Interviewer: The target is heme oxygenase: MKTVGGADEQKNSGLTELRHVSRKAHEAVDEAFSRFELADPQSYGDFLTAHARVLGAAEAYLSRHAVSLPVWRPRAELLKDDLRQMGLPVPAVHAECLPERDGTAMGVLYVLEGSRLGGRVLSGCVAEGLPRAYLLAFHRKGEWPAFLEKLGQYLDESDAVRRQAVTEGAVATFALFRKSAERQG

The starting design is a 64-residue minibinder: MDEKELIKELKSLFKKIGYKNFYFHPYLLMGSTKDFSGLSPKQLVKAAIKKAKEYIKNNKYFKQ

Predicted complex (target, then binder):
Amino acid sequence: MKTVGGADEQKNSGLTELRHVSRKAHEAVDEAFSRFELADPQSYGDFLTAHARVLGAAEAYLSRHAVSLPVWRPRAELLKDDLRQMGLPVPAVHAECLPERDGTAMGVLYVLEGSRLGGRVLSGCVAEGLPRAYLLAFHRKGEWPAFLEKLGQYLDESDAVRRQAVTEGAVATFALFRKSAERQG
Amino acid sequence: MDEKELIKELKSLFKKIGYKNFYFHPYLLMGSTKDFSGLSPKQLVKAAIKKAKEYIKNNKYFKQ
């Protein structure tokens, strides 16, 4: 499939491959989250709860691997605050099923950083008056292109085993979010 | 077209590629080096619509 994008399409082959091989896992997450209607306060609360089941564990995982990662900004406390303001419980997060291979953490971060891209749009869909600090924690000036550059360099410096570990981290993270979105109640 | 109408168009494009409810699909933007932080909500929705149309045009593997 040819890429038909503007002058701003990234050209790094490792990034292209990562995005391609993780596409179905990503689509499954987006499909699972499509059941939430953010304009409905109860459904929005369910949306935040589904994210909260995973985000804190994923960010704790990243903190344990911080030396090997570019700088990133956590959102878990913002999400907890949104839930508390809505009078909703913060779900317990006991265990994560994220791999512990060299390279996996960069794949986890890829998913979390990618998830910021839509926050401004999604925040506009939330019922008026509800807290949305989590969704509003999107990229600051330059953060996304800088992240892509660092990830691309990381993949360029990686052997095939580490590139596969990056993919596994991304797919595992998508799967955790998908499963959380699919939970009844 | 205001933001609400653009969001309806984006939802329609997602339904066309097999998604049943509204969601924003960050995958559409993750292949771009653009600094999205400077875009208004309306501009960001327009960017997503453009990418969705390009994706549909170039990827015949989505269910119809």

How does it sit on the target?

Designer: Its second helix lies between the target helices carrying His26 and Gly118. The loop that follows, binder residues 32 to 39, reaches target Asp8, Arg120 and the stretch from Arg140 to Pro145. Its third helix rests against target Arg120 and Val121. Nothing here is measured: all structures and effects on binding are computed predictions.

Interviewer: Each step mutates the parent, the best binder so far. Is binding gained or reduced with p.Phe24Glu/p.Met30Phe/p.Leu44Asn?

Designer: Greatly reduced, the prediction says. In the parent, Phe24 covers target Gly118, Val121 and Leu122, Met30 nestles among target residues including Tyr110, Leu117 and Trp144, and Leu44 meets target Arg120 and Val121. The variant has no reliable placement. Two hydrophobic side chains turn polar and a flexible one becomes a rigid ring, so any of the three could be responsible.

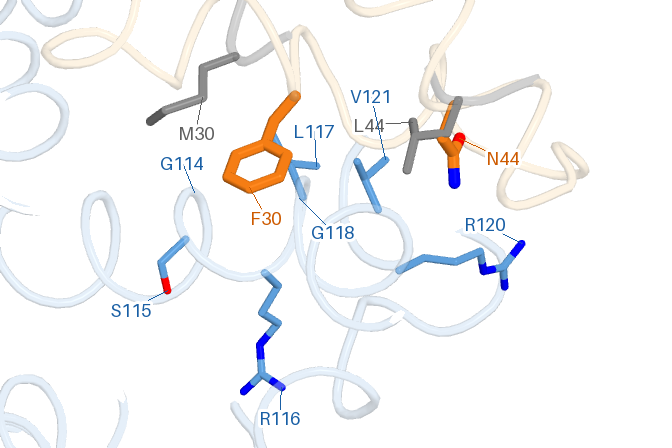
Mutations p.Met30Phe/p.Leu44Asn laid onto the parent's pose near target Leu117, Arg120 and Val121, with old side chains gray, new ones orange and target residues blue. Here and below, any dashes link polar atoms that lie close in one sampled model; the text follows the consensus of the predictions, so the two can differ.

Interviewer: Characterise the binding outcome of p.Ser37His.

Designer: Severely impaired binding is predicted. Binder Ser37 lies against target Arg140 and hydrogen-bonds to the backbone of target Lys141, while its own backbone bonds to target Arg120. With histidine, no dependable complex emerges. The ring is probably too bulky for a spot that suits a small hydroxyl.

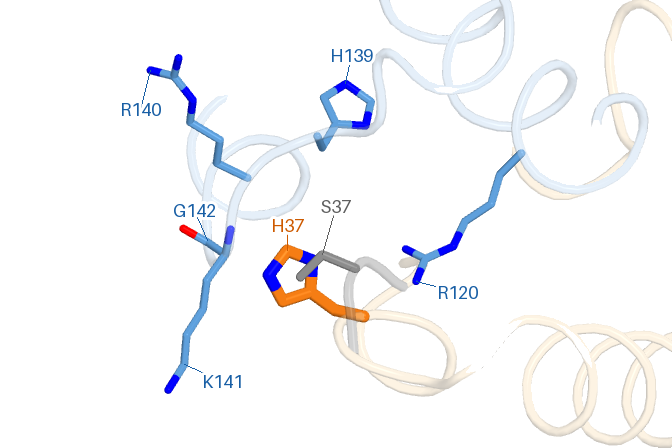
Mutation p.Ser37His with target Arg120, Arg140 and Lys141.

Interviewer: I'm worried p.Leu44Gly might wreck binding. Should I be?

Designer: Yes, binding is predicted to worsen sharply. Glycine removes the side chain that rests on target Arg120 and Val121, and the binder's position becomes uncertain. Besides losing hydrophobic contact, glycine may loosen the binder's third helix.

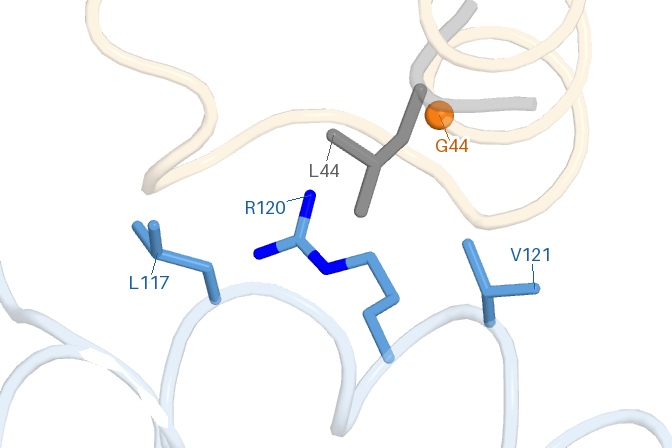
Mutation p.Leu44Gly laid onto the parent's pose beside target Leu117, Arg120 and Val121.

Interviewer: What is the expected affinity change for p.Tyr19Glu/p.Phe22Leu/p.Asp35Ala?

Designer: A large decrease, with no trustworthy pose. In the parent, Tyr19 leans on target Glu27, Phe22 grazes target Ser34, and Asp35 hydrogen-bonds to the backbone of target Gly142. Glutamate could repel the target's Glu27, and alanine cannot make the aspartate's bond, but this step doesn't separate those effects.

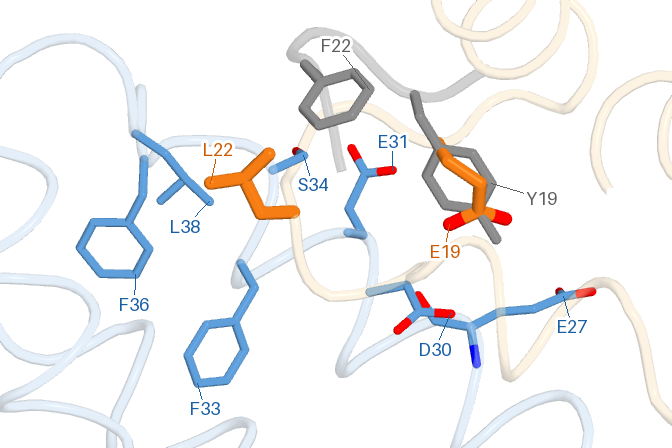
Mutations p.Tyr19Glu/p.Phe22Leu laid onto the parent's pose near target Glu27, Asp30 and Ser34.

Interviewer: Which direction does affinity move with p.Tyr23His/p.His25Arg/p.Leu39Glu?

Designer: Far downward, as modelled. The parent's His25 touches target His26 and hydrogen-bonds to target Asp30. Its Tyr23 only brushes target Ser34, and its Leu39 bonds through the backbone to target Arg120. The variant cannot be placed with confidence. Arginine may be too long to replace that histidine, though the other mutations could matter as much.

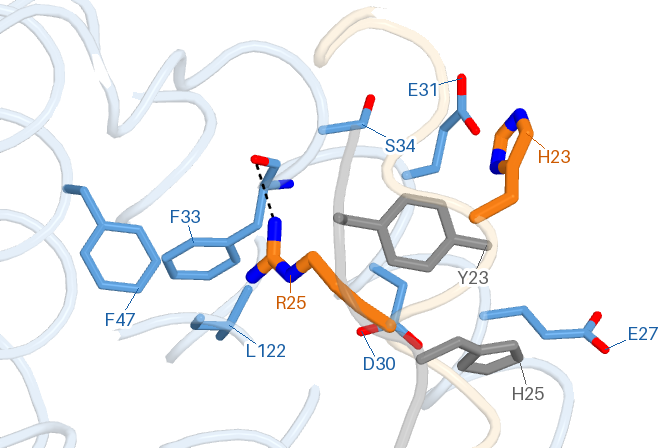
Mutations p.Tyr23His/p.His25Arg with target Asp30, Phe33 and Ser34.

Interviewer: Is it correct to say that p.Pro41Ile outperforms the parent?

Designer: No, predicted performance is on par. At the start of the binder's third helix, isoleucine rests on target Arg120 just as proline does. New contacts appear elsewhere, including binder Phe22 with target Val121 and binder Tyr23 with target Phe33, but bring no clear benefit. The starting design remains the parent.

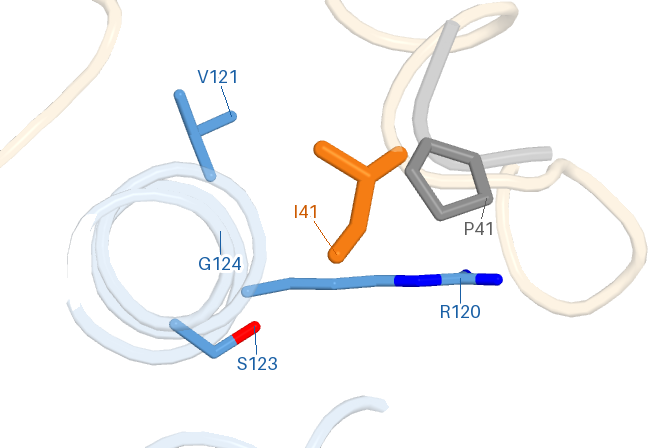
Mutation p.Pro41Ile beside target Arg120 and Val121.

Interviewer: Is binding gained or reduced with p.Tyr19Phe/p.Phe24Tyr/p.Glu54Ala?

Designer: Gained, by prediction, and all three mutations carry forward. Binder residue 19 sheds its hydroxyl and moves from target Glu27 to Arg23. Binder residue 24 leaves the target's Gly118, Val121 and Leu122 and hydrogen-bonds to its Asp30. That bond uses the binder backbone, so the added hydroxyl doesn't directly explain it. Binder Ala54 has no steady contact, where glutamate skimmed target Val4 and Gly5.

Meanwhile, binder Lys20 gains a salt bridge to target Glu31, and binder Phe22 and Tyr23 settle on target Val121 and Phe33. The segment seems to reseat itself, and no single mutation can take the credit.

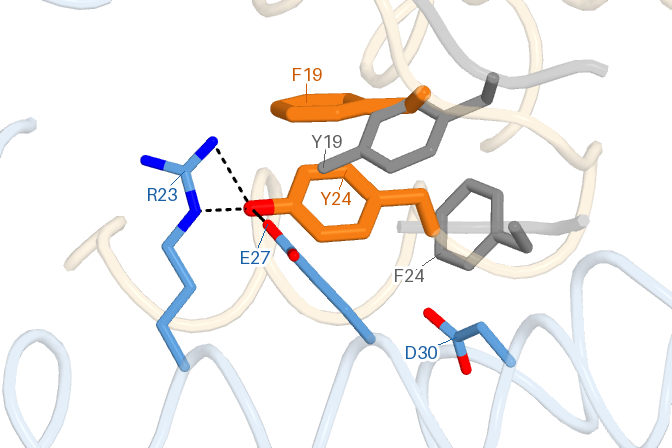
Mutations p.Tyr19Phe/p.Phe24Tyr near target Arg23, Glu27 and Asp30, with the old binder laid onto the new pose.

Interviewer: Characterise the binding outcome of p.Thr33Asp.

Designer: Heavily impaired, in the predictions. Binder Thr33 holds the backbone of target Asp8 through both its own backbone and its hydroxyl, and touches target Gln10. Aspartate gives these up and lies against target Leu148, and the binder's Lys20 salt bridge also goes. A plausible cause is that a hydrogen-bond donor becomes a negative charge beside the target's acidic Asp8 and Glu9.

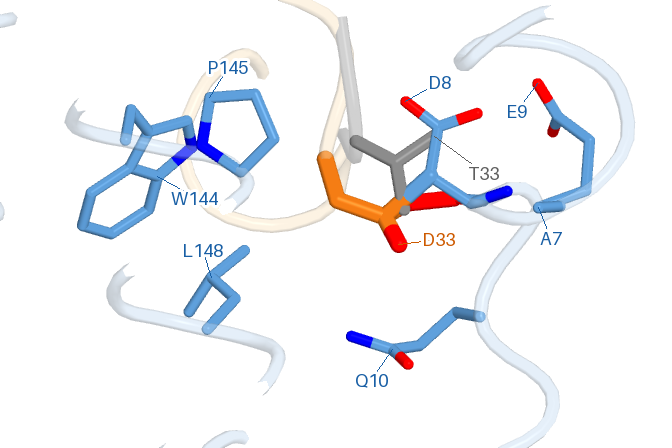
Mutation p.Thr33Asp with target Asp8, Gln10 and Leu148.

Interviewer: Should I worry that p.Asp35Thr might wreck binding?

Designer: Yes, it is predicted to become much worse. Binder Asp35 sits against target Lys141 and Pro145 while bonding to the Gly142 backbone, and with threonine no convincing pose remains. A carboxylate is a good partner for a backbone amide near a lysine, and neutral, branched threonine probably cannot stand in.

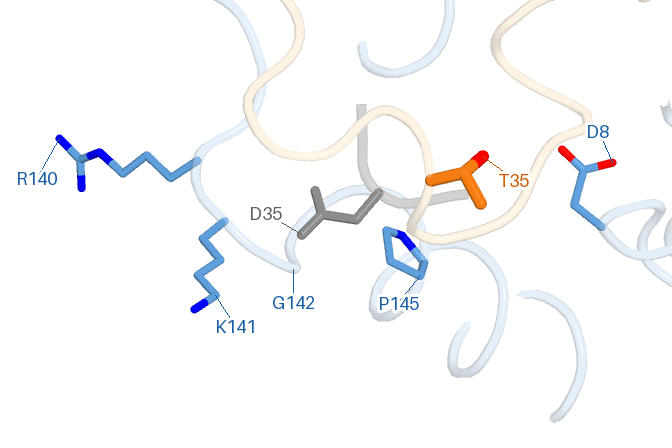
Mutation p.Asp35Thr laid onto the parent's pose near target Lys141, Gly142 and Pro145.

Interviewer: What is the expected affinity change for p.Gly31Glu?

Designer: A steep decrease. Gly31 ends the binder's second helix and pairs backbone to backbone with target Gln10. Glutamate instead lies on target Arg19. Binder Met30 gains a backbone bond to that arginine, but binder Tyr27 loses its hold on it, and binder Tyr24 loses its bond to target Asp30. Adding a side chain here seems to disturb a close backbone fit.

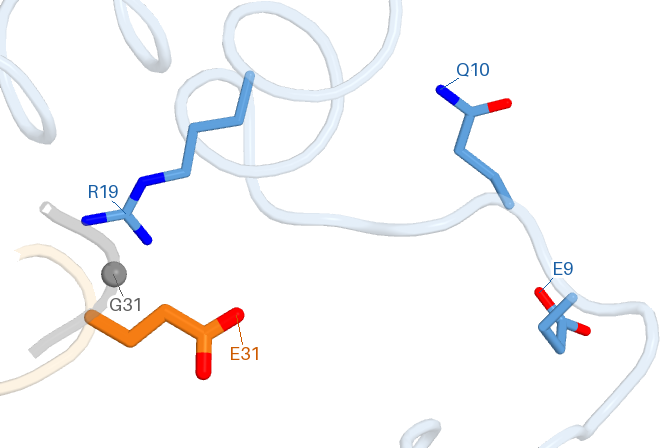
Mutation p.Gly31Glu with target Glu9, Gln10 and Arg19.

Interviewer: Which way does affinity move with p.Gly31His/p.Asp35Gln/p.Lys51Asn?

Designer: Computed affinity falls a long way, and the pose is unresolved. Binder Gly31 and Asp35 are each already sensitive to mutation alone, and asparagine also removes the charge with which binder Lys51 bridges to target Asp8 and Glu9. The cost of losing those salt bridges cannot be read separately.

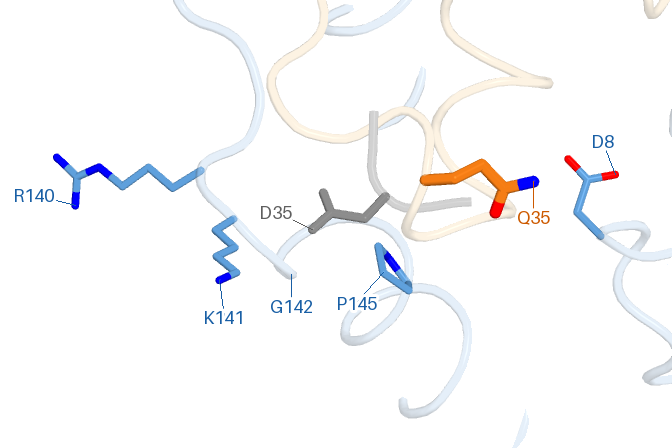
Mutation p.Asp35Gln laid onto the parent's pose near target Lys141, Gly142 and Pro145.

Interviewer: Is it fair to say that p.Ser32Tyr outperforms the parent?

Designer: No, it is predicted to underperform by a wide margin. Binder Ser32 links two parts of the target, bonding to Asp8 through its hydroxyl and to Trp144 through its backbone. The variant finds no reliable seat. Tyrosine also has a hydroxyl, but carries it on a large ring, probably too far out to serve.

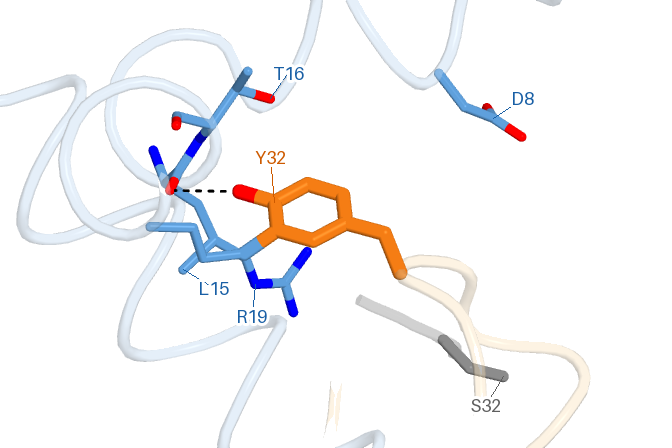
Mutation p.Ser32Tyr with target Asp8, Leu15 and Arg19.

Interviewer: Is binding gained or reduced with p.Lys20Asn/p.Asp35Ile/p.Phe62Trp?

Designer: Much reduced in the modelling, with no clear bound arrangement. Asparagine cannot keep the salt bridge to target Glu31, and isoleucine cannot keep the side-chain bond to target Gly142. Binder Phe62 has no lasting target contact to lose. The earlier threonine result makes binder position 35 a suspect, without clearing the others.

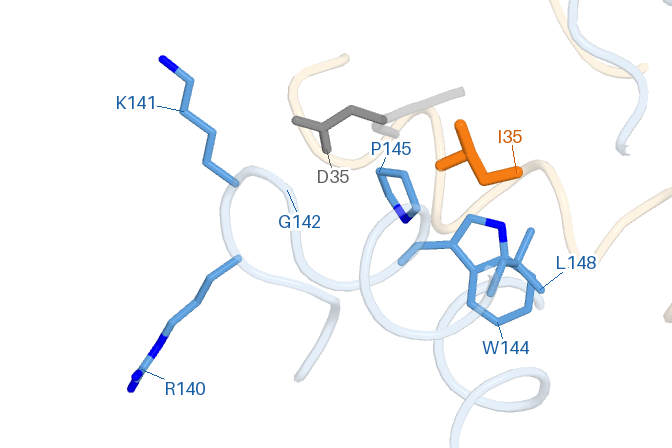
Mutation p.Asp35Ile laid onto the parent's pose near target Lys141, Gly142 and Pro145.

Interviewer: Characterise the binding outcome of p.Met30Ile/p.Phe36Val/p.Ser37Trp.

Designer: Predicted binding is greatly impaired, and the placement is uncertain. The parent's Met30 touches target Tyr110, Gly114 and Trp144, and its Phe36 touches target Leu117 and Trp144. Shorter, branched side chains may leave that hydrophobic patch underfilled, while tryptophan may crowd the serine's site, as histidine seems to. Their shares are unknown.

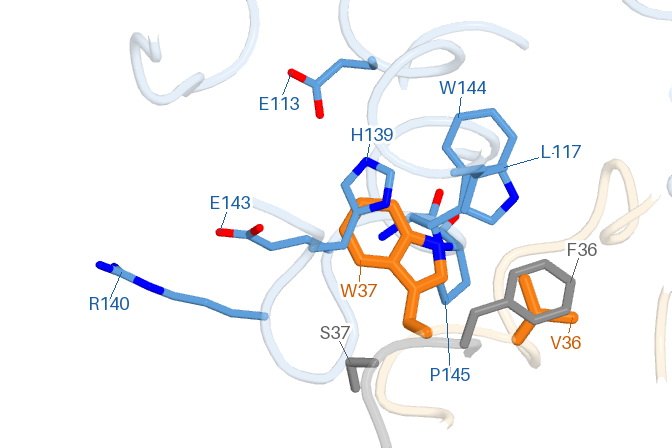
Mutations p.Phe36Val/p.Ser37Trp laid onto the parent's pose near target Leu117, Arg140 and Trp144.

Interviewer: I'm worried p.Pro26Gln might wreck binding. Should I be?

Designer: No, it is expected to enhance it, and the mutation is kept. Proline touches target Gly118, while glutamine reaches Gly114 as well. Glycines leave a helix surface open, which a longer side chain can plausibly fill. Binder His25 also gains contact with target Gly118 and a bond to its backbone. The gain comes despite binder Phe19 leaving target Arg23 and binder Lys20 losing its salt bridge.

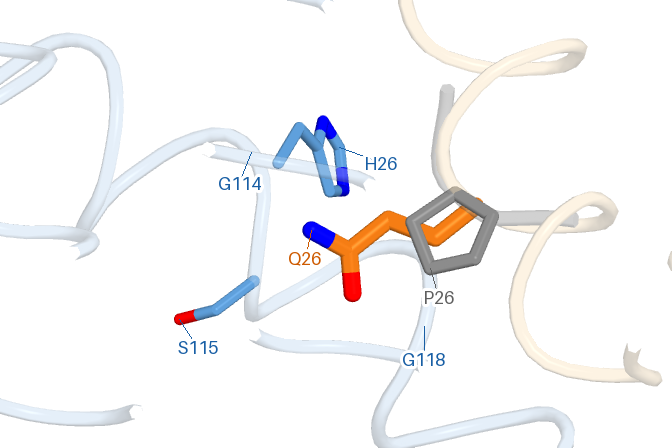
Mutation p.Pro26Gln with target Gly114, Ser115 and Gly118.

Interviewer: What is the expected affinity change for p.Ile7Lys?

Designer: An increase, so this becomes the parent. In the binder's first helix, isoleucine only grazes target Cys125, and lysine lightly brushes that residue and target Val121. Binder His25 actually loses its bond to target Gly118. The contacts don't explain this improvement.

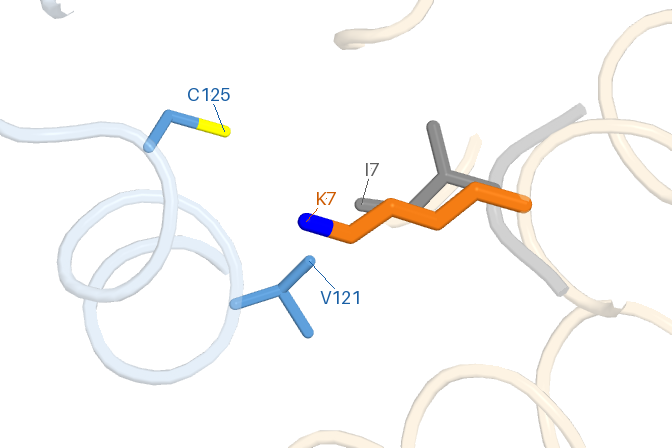
Mutation p.Ile7Lys near target Val121 and Cys125.

Interviewer: Which direction does affinity move with p.Lys7Arg/p.Gln26Asn/p.Val45Asp?

Designer: Sharply downward, by prediction. Arginine stays as peripheral as lysine. In this parent, Gln26 spans target Gly114, Ser115, Leu117 and Gly118, whereas the shorter asparagine rests only on Ser115 and bonds to the Gly118 backbone. Binder Asp45 hardly reaches target Val121, which valine covered, and binder Phe22 loses that contact too. The binder's Lys20 salt bridge returns, but its Tyr24 loses a bond to target Glu27. Shorter reach and a charge beside a hydrophobic patch could both contribute.

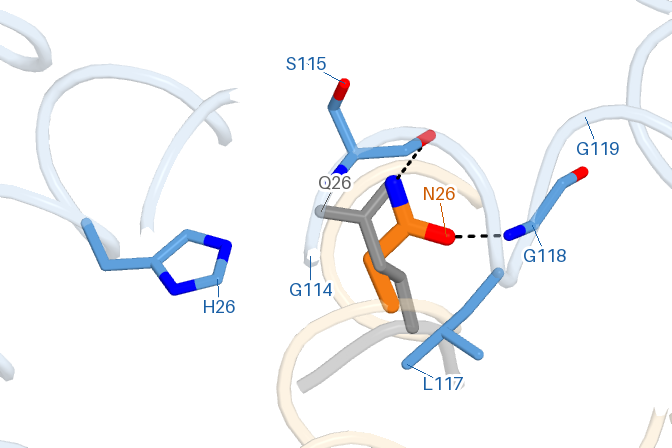
Mutation p.Gln26Asn with target Gly114, Ser115, Leu117 and Gly118.

Interviewer: Which design comes out best overall?

Designer: The one carrying p.Ile7Lys/p.Tyr19Phe/p.Phe24Tyr/p.Pro26Gln/p.Glu54Ala. It has a confidently modelled interface and is predicted to bind far better than the start.

Its sequence is: MDEKELKKELKSLFKKIGFKNFYYHQYLLMGSTKDFSGLSPKQLVKAAIKKAKAYIKNNKYFKQ

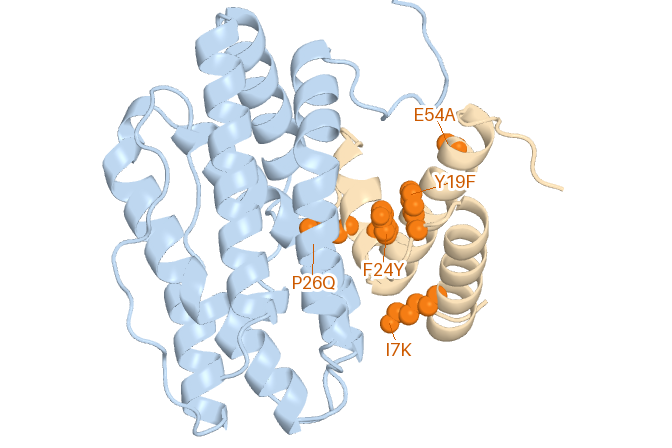
The whole final complex, with the target pale blue, the binder pale orange and side chains that differ from the start as orange spheres.

Interviewer: So what does this target want from a binder?

Designer: The predictions favor a closely fitted run of small residues where the second helix turns into the loop. Binder Gly31 pairs with target Gln10, binder Ser32 and Thr33 bond to target Asp8, and binder Asp35 and Ser37 hold the target backbone at Gly142 and Lys141. A single mutation at each is enough for a large predicted loss.

They also favor hydrophobic cover, with binder Met30 and Phe36 on target Leu117 and Trp144, and binder Leu44 and Val45 on target Val121, although only Leu44 is tested alone. At binder position 26 they prefer glutamine to proline, lying along the target helix from Gly114 to Gly118. The binder's Phe19, Tyr24 and Ala54 are supported only as a group, Lys7 helps for unclear reasons, and position 41 accepts proline or isoleucine.

They disfavor bulk at binder positions 31, 32 and 37, an acid at 33, loss of the carboxylate at 35, and stripping the hydrophobic side chain from 44.